The binder covered a largely helical surface of restriction endonuclease subunit S, where a long helix presented a stripe of hydrophobic side chains bordered by charged ones, with a loop and a neighbouring helix alongside. The structures here were computed rather than measured, and so was every effect on binding, which reflects a prediction model's assessment of the interface.

Target sequence: MKCKLEDIADVTMGQSPKSEFYNSDGEGMPFLQGNRTFGTKYPTFDTYTTKVTKTAKAGDVIMSVRAPVGDLNFTPVDMCLGRGVCGIRMKNGNQSFLFYLLKYYMPLLLKKESGTVFGSVNRNDINGLEIDIPEEESDQKIIARYLAMLDDMIEENEKINKNLYAA

Starting binder sequence: MSEKEKRISELLDQIAEILPKSPENQKRAKKLFLFMPKKQFKNDDEIIKNLEYLLKQLEEDKAAQ

Predicted structure:
């Protein structure tokens, strides 16, 4: 079915708290302003905020929305979203399908970025992303399950190759 | 179309026939299953390897039902 991302997902744009509330001591909520500590799928957190603005829940997809646009992770914890990140949550709860869907459609989203001086995307760019997805939730689930298996295999092969050369 | 490109197309057809029931969703699935290894690898041999792994997992899961 052809639709827009806003038809199937909720987008929360980030808003940075004032820098006086940041710390590295684990006080308050884990906090990201951009993709600096993104991993392959899960970020690490070295910054916390005692003032919470916009949030994502554990399991949400998080995406960088400036400098650069389009890095994707899942957050493993409830977190505060700074101005360079957004949270995206699938309405039907299948965050895995959403993650791989966004990877596939990222080139289309990045075309919207080219209309800005600093290379960023806003809420309307993300919400208005035109997509074509299976209408059946069962098809979405099984496709996402096997995409995740393929993704894990690709990651595992990279680890094996690095370890073979470290011997 | 090269021999390796033909093999990739055959693997995608086999994978898609196992998963979605509708022909339209099979087409959608093929695009997604090709995209991920193609984004990671420029070498068709690595793409083939990963699609063969996926097909094996699908066949094992189907046999266990």
């Amino acid at each position: 079915m052809k639709c827009k991302l806003e038809d199937i997902a909720d987008v929360t744009m980030g808003q940075s708290p004032k820098s006086e509330f940041y710390n590295s001591d684990g006080e308050g909520m884990p906090f990201l302003q951009g993709n600096r500590t993104f991993g392959t799928k899960y970020p690490t957190f070295d910054t916390y905020t005692t003032k919470v603005t916009k949030t994502a829940k554990a399991g949400d997809v998080i995406m960088s929305v400036r400098a650069p646009v389009g890095d994707l992770n899942f957050t493993p914890v409830d977190m505060c979203l700074g101005r360079g990140v957004c949270g995206i949550r699938m309405k039907n709860g299948n965050q895995s399908f959403l993650f791989y869907l966004l990877k596939y459609y990222m080139p289309l989203l990045l075309k919207k970025e080219s209309g800005t001086v600093f290379g960023s995307v806003n809420r309307n760019d993300i919400n208005g992303l035109e997509i074509d997805i299976p209408e059946e939730e069962s098809d979405q689930k099984i496709i996402a399950r096997y995409l995740a298996m393929l993704d894990d295999m690709i990651e595992e092969n990279e680890k094996i190759n690095k370890n073979l050369y470290a011997a | 179309m090269s021999e390796k490109e033909k093999r990739i197309s055959e693997l995608l057809d086999q994978i898609a026939e196992i998963l979605p029931k509708s022909p339209e969703n099979q087409k959608r699935a093929k695009k997604l299953f090709l995209f991920m290894p193609k984004k990671q690898f420029k070498n068709d041999d690595e793409i083939i390897k990963n699609l063969e792994y996926l097909l094996k997992q699908l066949e094992e899961d189907k046999a266990a039902q």

The 65-residue minibinder laid its second helix across the target's Y104, I143 and L147. Its third helix ran past the target's Y146, M149, L150 and M153, and its first helix reached the surface through L19. All residues numbered 100 or above belong to the target. Each candidate was built on, and compared with, the best design so far, initially the starting sequence.

The first candidate carried D61Q, and computed binding went down sharply. In the binder's third helix, D61 had formed a salt bridge with the target's R145 and a hydrogen bond with Y146. Glutamine can hydrogen-bond but has no charge, so the loss of the salt bridge was a likely cause, although the variant could not be placed reliably on the target.

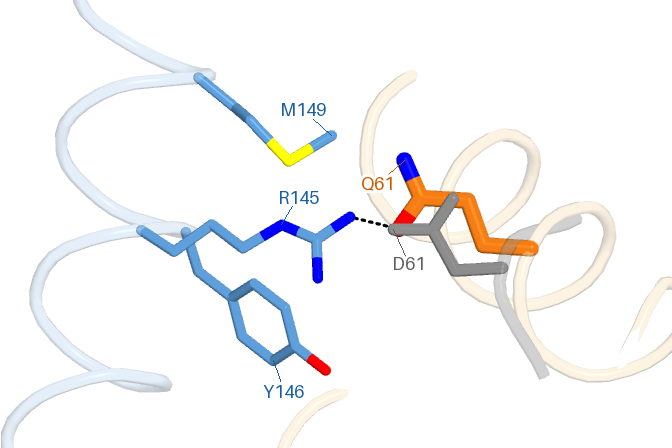
D61Q beside target R145, Y146 and M149, with the old side chain in gray, the new one in orange and target residues in blue. These views use one predicted model apiece and draw its polar contacts as dashes; the text follows the consensus of the predictions, so the two can differ.

With M36G, computed binding fell steeply. M36 had reached from the second helix to the target's Y100, L147 and D151. No dependable pose emerged, but glycine presumably left that space empty and made the helix more flexible.

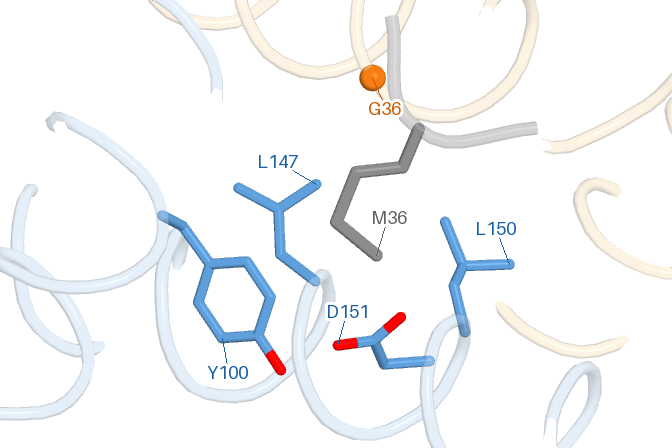
M36G with target Y100, L147, L150 and D151.

K31A, also in the second helix, sent computed binding far down. The lysine had rested against the target's Y104, and the variant's position was uncertain. Lysine's long hydrocarbon stem can cover an aromatic ring, which alanine was probably too short to do.

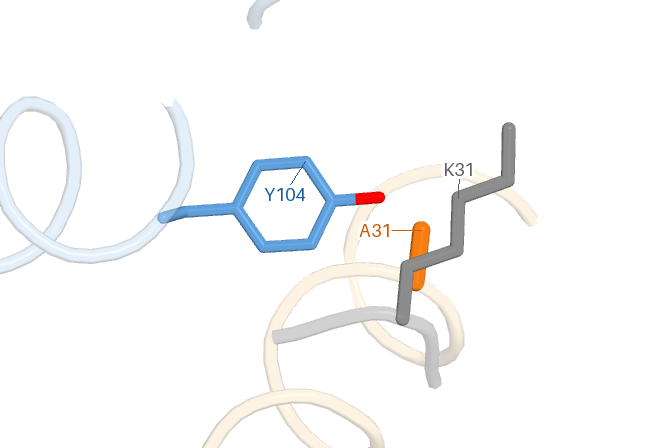
K31A next to target Y104.

The pair L32I/Q57M lowered computed binding greatly. Binder L32 had sat against the target's Y104 and L147, and Q57 against M149. Isoleucine branches closer to the backbone and may have fitted poorly, but with two substitutions and no trustworthy model of the complex, neither could be singled out.

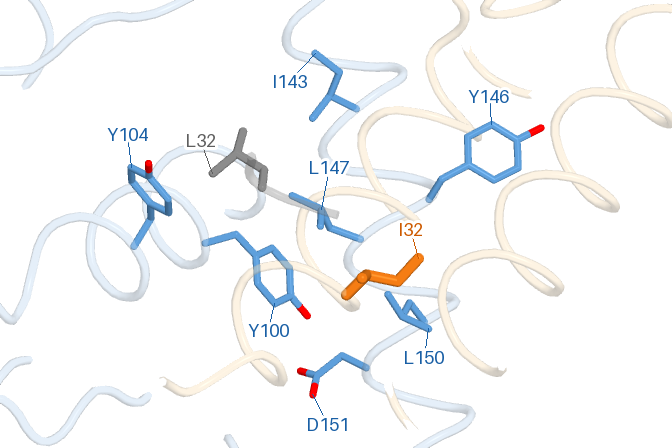
L32I, overlaid on the earlier design's pose, among target residues including Y104, I143 and L147.

For Q40V/D61E, computed binding dropped a long way. Q40, in a binder loop, had touched the target's I154 and hydrogen-bonded to E158, a bond that valine's side chain cannot make. Glutamate kept the charge at position 61, though its extra carbon might have misaligned it with the target's R145 and Y146. The predicted arrangement was too uncertain to test either idea.

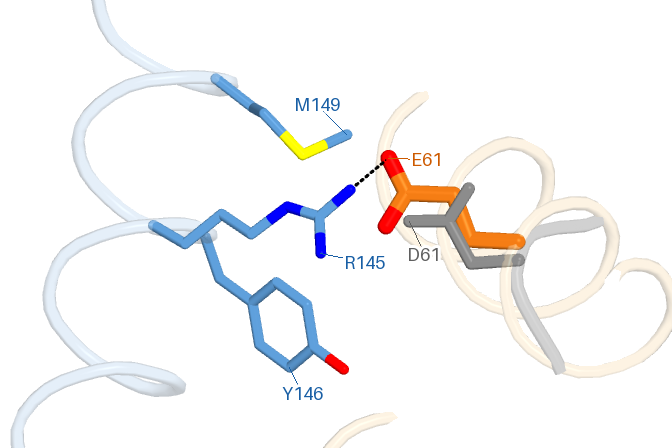
D61E with target R145, Y146 and M149.

Combining K31V/N50W brought a large fall in computed binding. Binder K31 had lain against the target's Y104 and N50 against L150, and their replacements could not be located with confidence. Valine may have lacked the reach, tryptophan may have crowded the interface, or both.

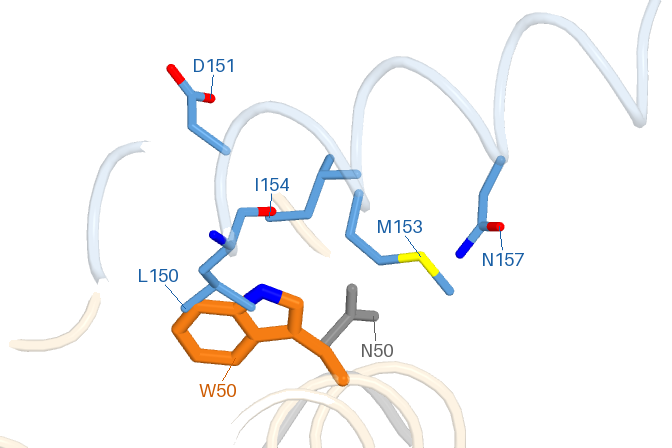
N50W, superimposed on the earlier design's pose, near target L150, M153, I154 and N157.

The next candidate was F33R/L58P, and computed binding went far down. Binder F33 had nestled among the target's I143, Y146 and L147, while L58 met Y146. No reliable complex was predicted. Either a charge in that hydrophobic patch or a proline within the third helix could plausibly have done the damage.

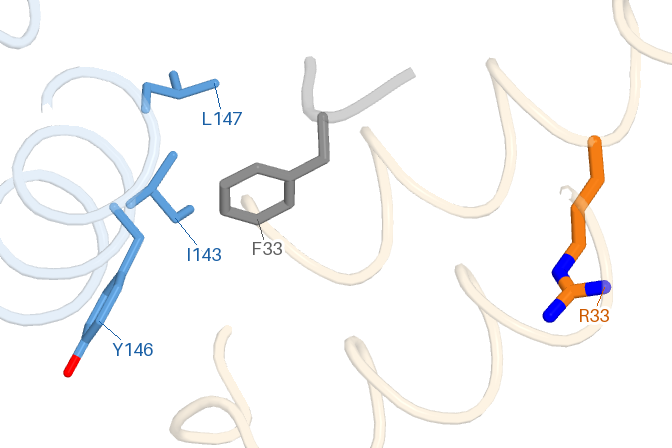
F33R, laid onto the earlier design's pose, with target I143, Y146 and L147.

F33I alone also cut computed binding heavily, and the binder had no well-defined placement. Isoleucine preserved the hydrophobic character, which suggested that the patch around the target's Y146 needed the size or flat shape of the phenylalanine ring. The starting sequence remained the best design so far.

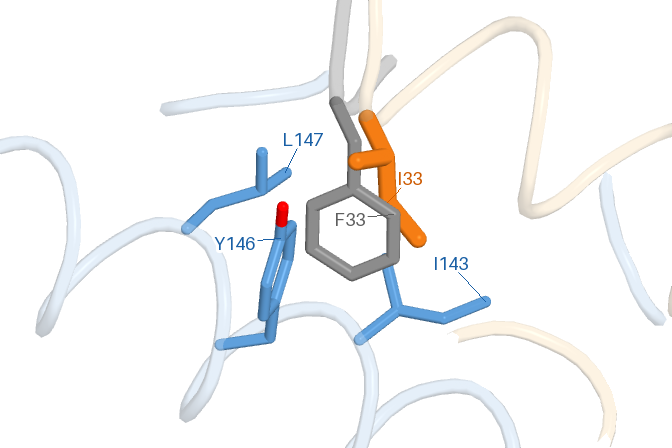
F33I facing target I143, Y146 and L147.

With F41V, computed binding went up sharply, and this became the best design so far. F41, in the loop after the second helix, had touched the target's I154, whereas valine made no consistent contact. Binder Q40 also lost its hydrogen bond to E158. In the first helix, I18 took over the target's I142 and Y146 from L19, which shifted to D139. These contacts did not readily explain the gain, though a smaller loop residue may have let the binder settle differently.

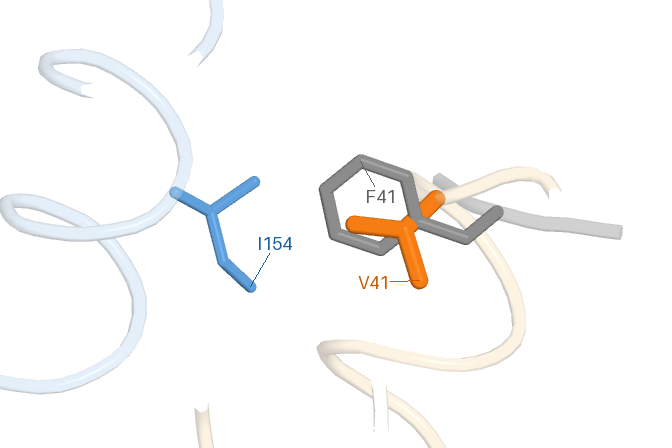
F41V near target I154.

Adding P20L/L58A raised computed binding further, and both were kept. P20, in the loop after the first helix, had made no lasting contact, but leucine reached the target's D139 and I143. Binder L19 returned to I142 and Y146 in place of I18, and A58 still touched Y146. The new hydrophobic contact was an attractive explanation, although the two substitutions were not tested separately.

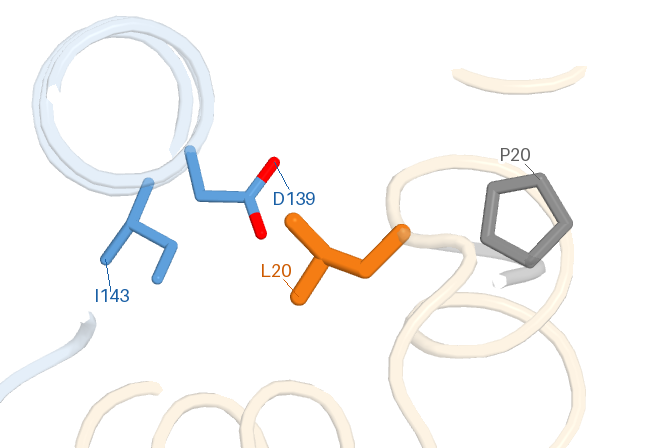
P20L alongside target D139 and I143.

N25M/Y53L took computed binding down and was set aside. Binder N25 had hydrogen-bonded to the target's E136 and D139, whereas methionine merely lay against P134 and D139. Leucine at 53 kept the contact with the target's M153. New hydrogen bonds appeared from binder R28 to the backbone of I133 and from Q40 to D151, but they may not have made up for losing a polar partner at that acidic edge. A cost from Y53L could not be excluded.

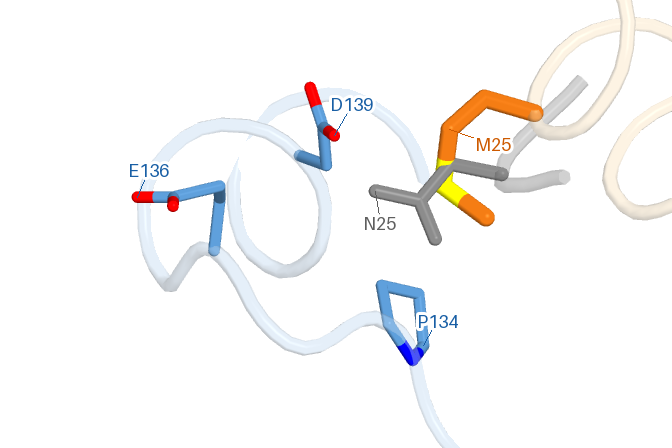
N25M with target P134, E136 and D139.

When P37A/Y53K was introduced, computed binding rose, giving a new best design so far. Binder P37 had rested on the target's L150, while alanine only grazed L150 and I154. Lysine at 53 lay against M153 as tyrosine had. Nearby, binder M36 gained contact with L147, V41 replaced Q40 against I154, and K39 came close to the like-charged K103. Removing proline may have relaxed the end of the second helix, but its share could not be separated from the lysine's.

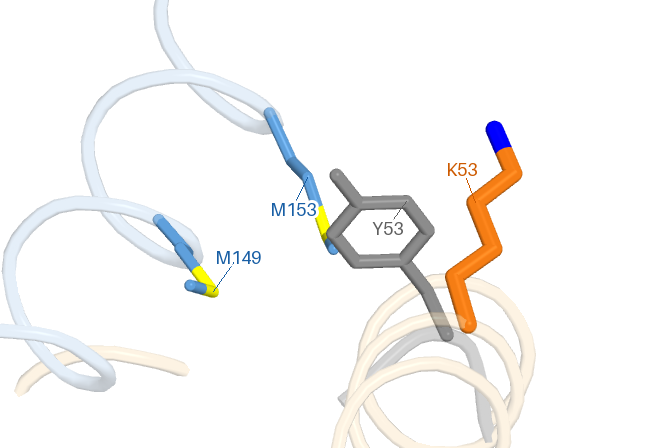
Y53K beside target M149 and M153.

E17K left computed binding essentially unchanged and was not carried forward. Neither side chain at this first-helix position engaged the target consistently, which probably explained why reversing the charge mattered so little.

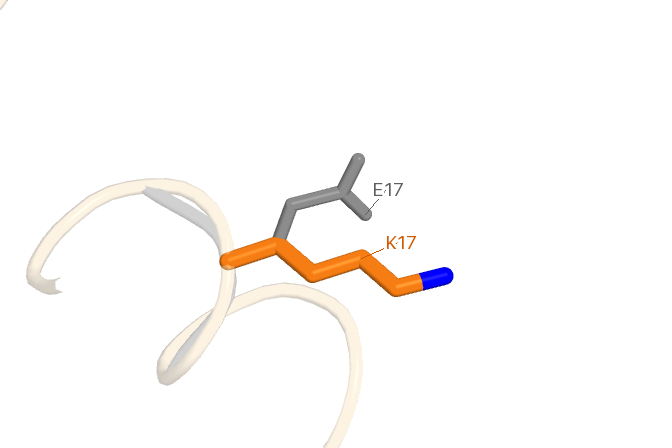
E17K, with no target residue near enough to be drawn.

Under L19F/A58K, computed binding went down steeply. Phenylalanine at 19 still met the target's I142 and Y146, and lysine at 58 still met Y146, so the contact partners did not account for the loss. Both substitutions added bulk around the same tyrosine, and one added a charge, making crowding or poor solvation there a possibility.

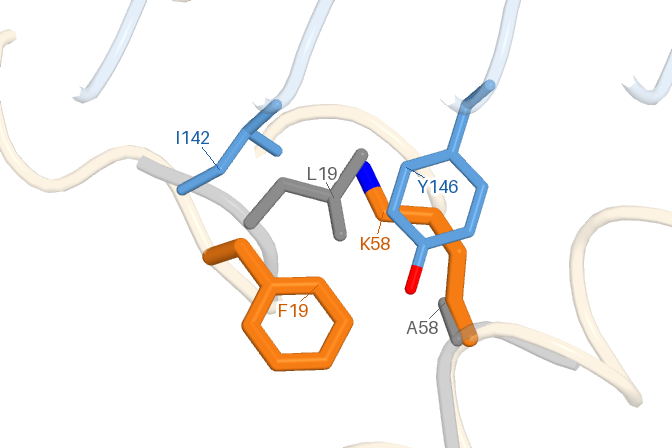
L19F/A58K around target I142 and Y146.

The candidate M36E/A63K held computed binding about level and was not adopted. Glutamate kept methionine's contacts with the target's Y100, L147, L150 and D151. It gained a salt bridge to K103 but sat near the negative D151, and those effects may have cancelled. Binder position 63 stayed clear of the target, while E46 lost a hydrogen bond to N157. Set beside the earlier glycine result, this suggested that filling the space at 36 mattered more than strict hydrophobicity.

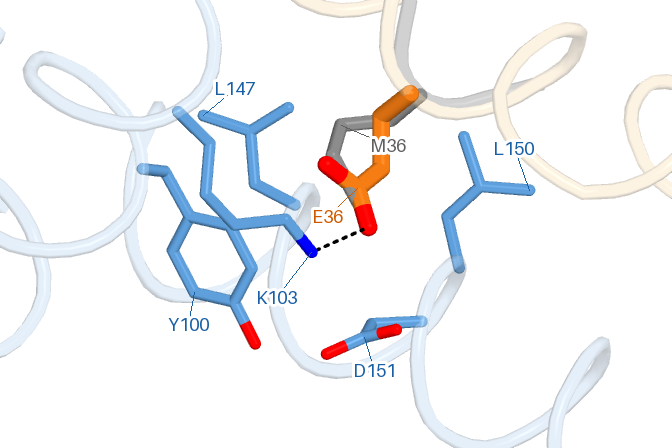
M36E among target Y100, K103, L147, L150 and D151.

With A37W/E46S, computed binding declined. Tryptophan at 37 found no stable contact despite its size, and serine at 46, in the third helix, only brushed the target's N157, to which glutamate had hydrogen-bonded. Binder F33 and L51 gained contacts with L150, evidently without compensating. Either the unaccommodated ring or the shorter side chain could have contributed.

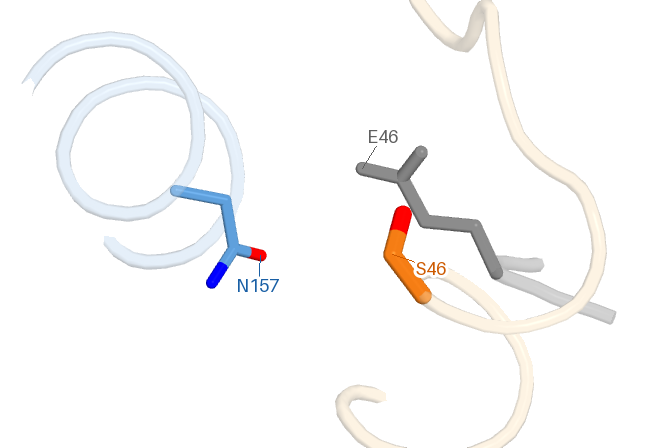
E46S near target N157.

E46K by itself made little difference to computed binding and was not retained. The hydrogen bond to the target's N157 disappeared, and lysine just skimmed E158 and N161. That bond therefore looked dispensable, which pointed tentatively to the tryptophan as the trouble in the preceding candidate.

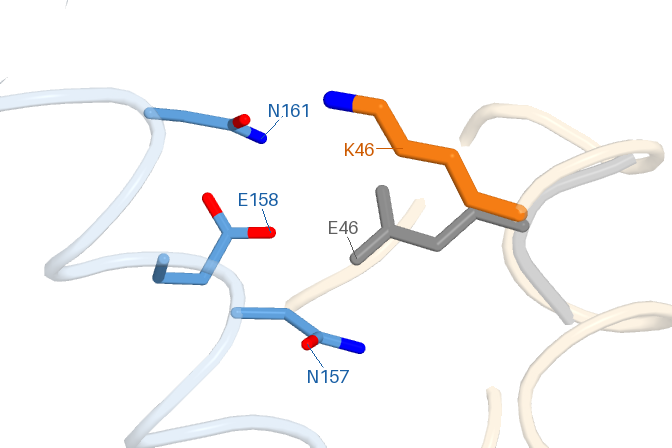
E46K with target N157, E158 and N161.

After A37I/L54I, computed binding stayed about the same, and the best design so far was kept. Isoleucine at 37 made contact with the target's L150, while isoleucine at 54 held M149, L150 and M153 but gave up leucine's contact with Y146. Elsewhere, binder F35 reached P107 and Q40 hydrogen-bonded to D151, while N50 left M153. The gains and losses appeared to balance.

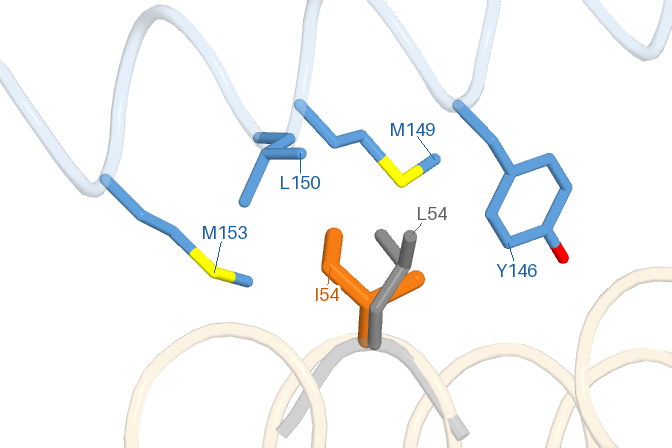
L54I beside target Y146, M149, L150 and M153.

The best design overall carried P20L/P37A/F41V/Y53K/L58A, and its computed binding stood far above that of the start, with a confidently predicted interface.

Final binder sequence: MSEKEKRISELLDQIAEILLKSPENQKRAKKLFLFMAKKQVKNDDEIIKNLEKLLKQAEEDKAAQ

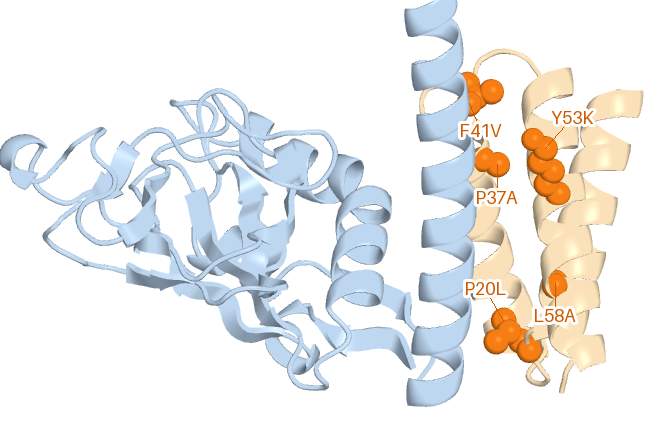
The whole final complex, with the target in pale blue, the binder in pale orange and side chains that differ from the start as orange spheres.

The predictions favored a binder that covered the target's hydrophobic stripe, from I142 to I154, with closely fitting side chains. In the binder's second helix, that meant an aromatic ring at 33, a long side chain at 31 against the target's Y104, and enough side chain at 36 to reach Y100 and L147. The best design also had leucines at 19, 20, 32 and 54, alanines at 37 and 58, and lysine at 53, although these positions were varied only in pairs. The clearest single gain came from valine in place of phenylalanine at loop position 41.

At the edges, the predictions favored matched polar partners: aspartate at binder position 61 for the target's R145 and Y146, and probably asparagine at 25 for E136 and D139. Binder positions 17 and 46 tolerated charge reversal. The predictions argued against trimming 31 or 36, neutralizing 61 or replacing the ring at 33. Less certainly, they also argued against tryptophan at 37 or 50, proline in the third helix, and added bulk at both 19 and 58 around the target's Y146.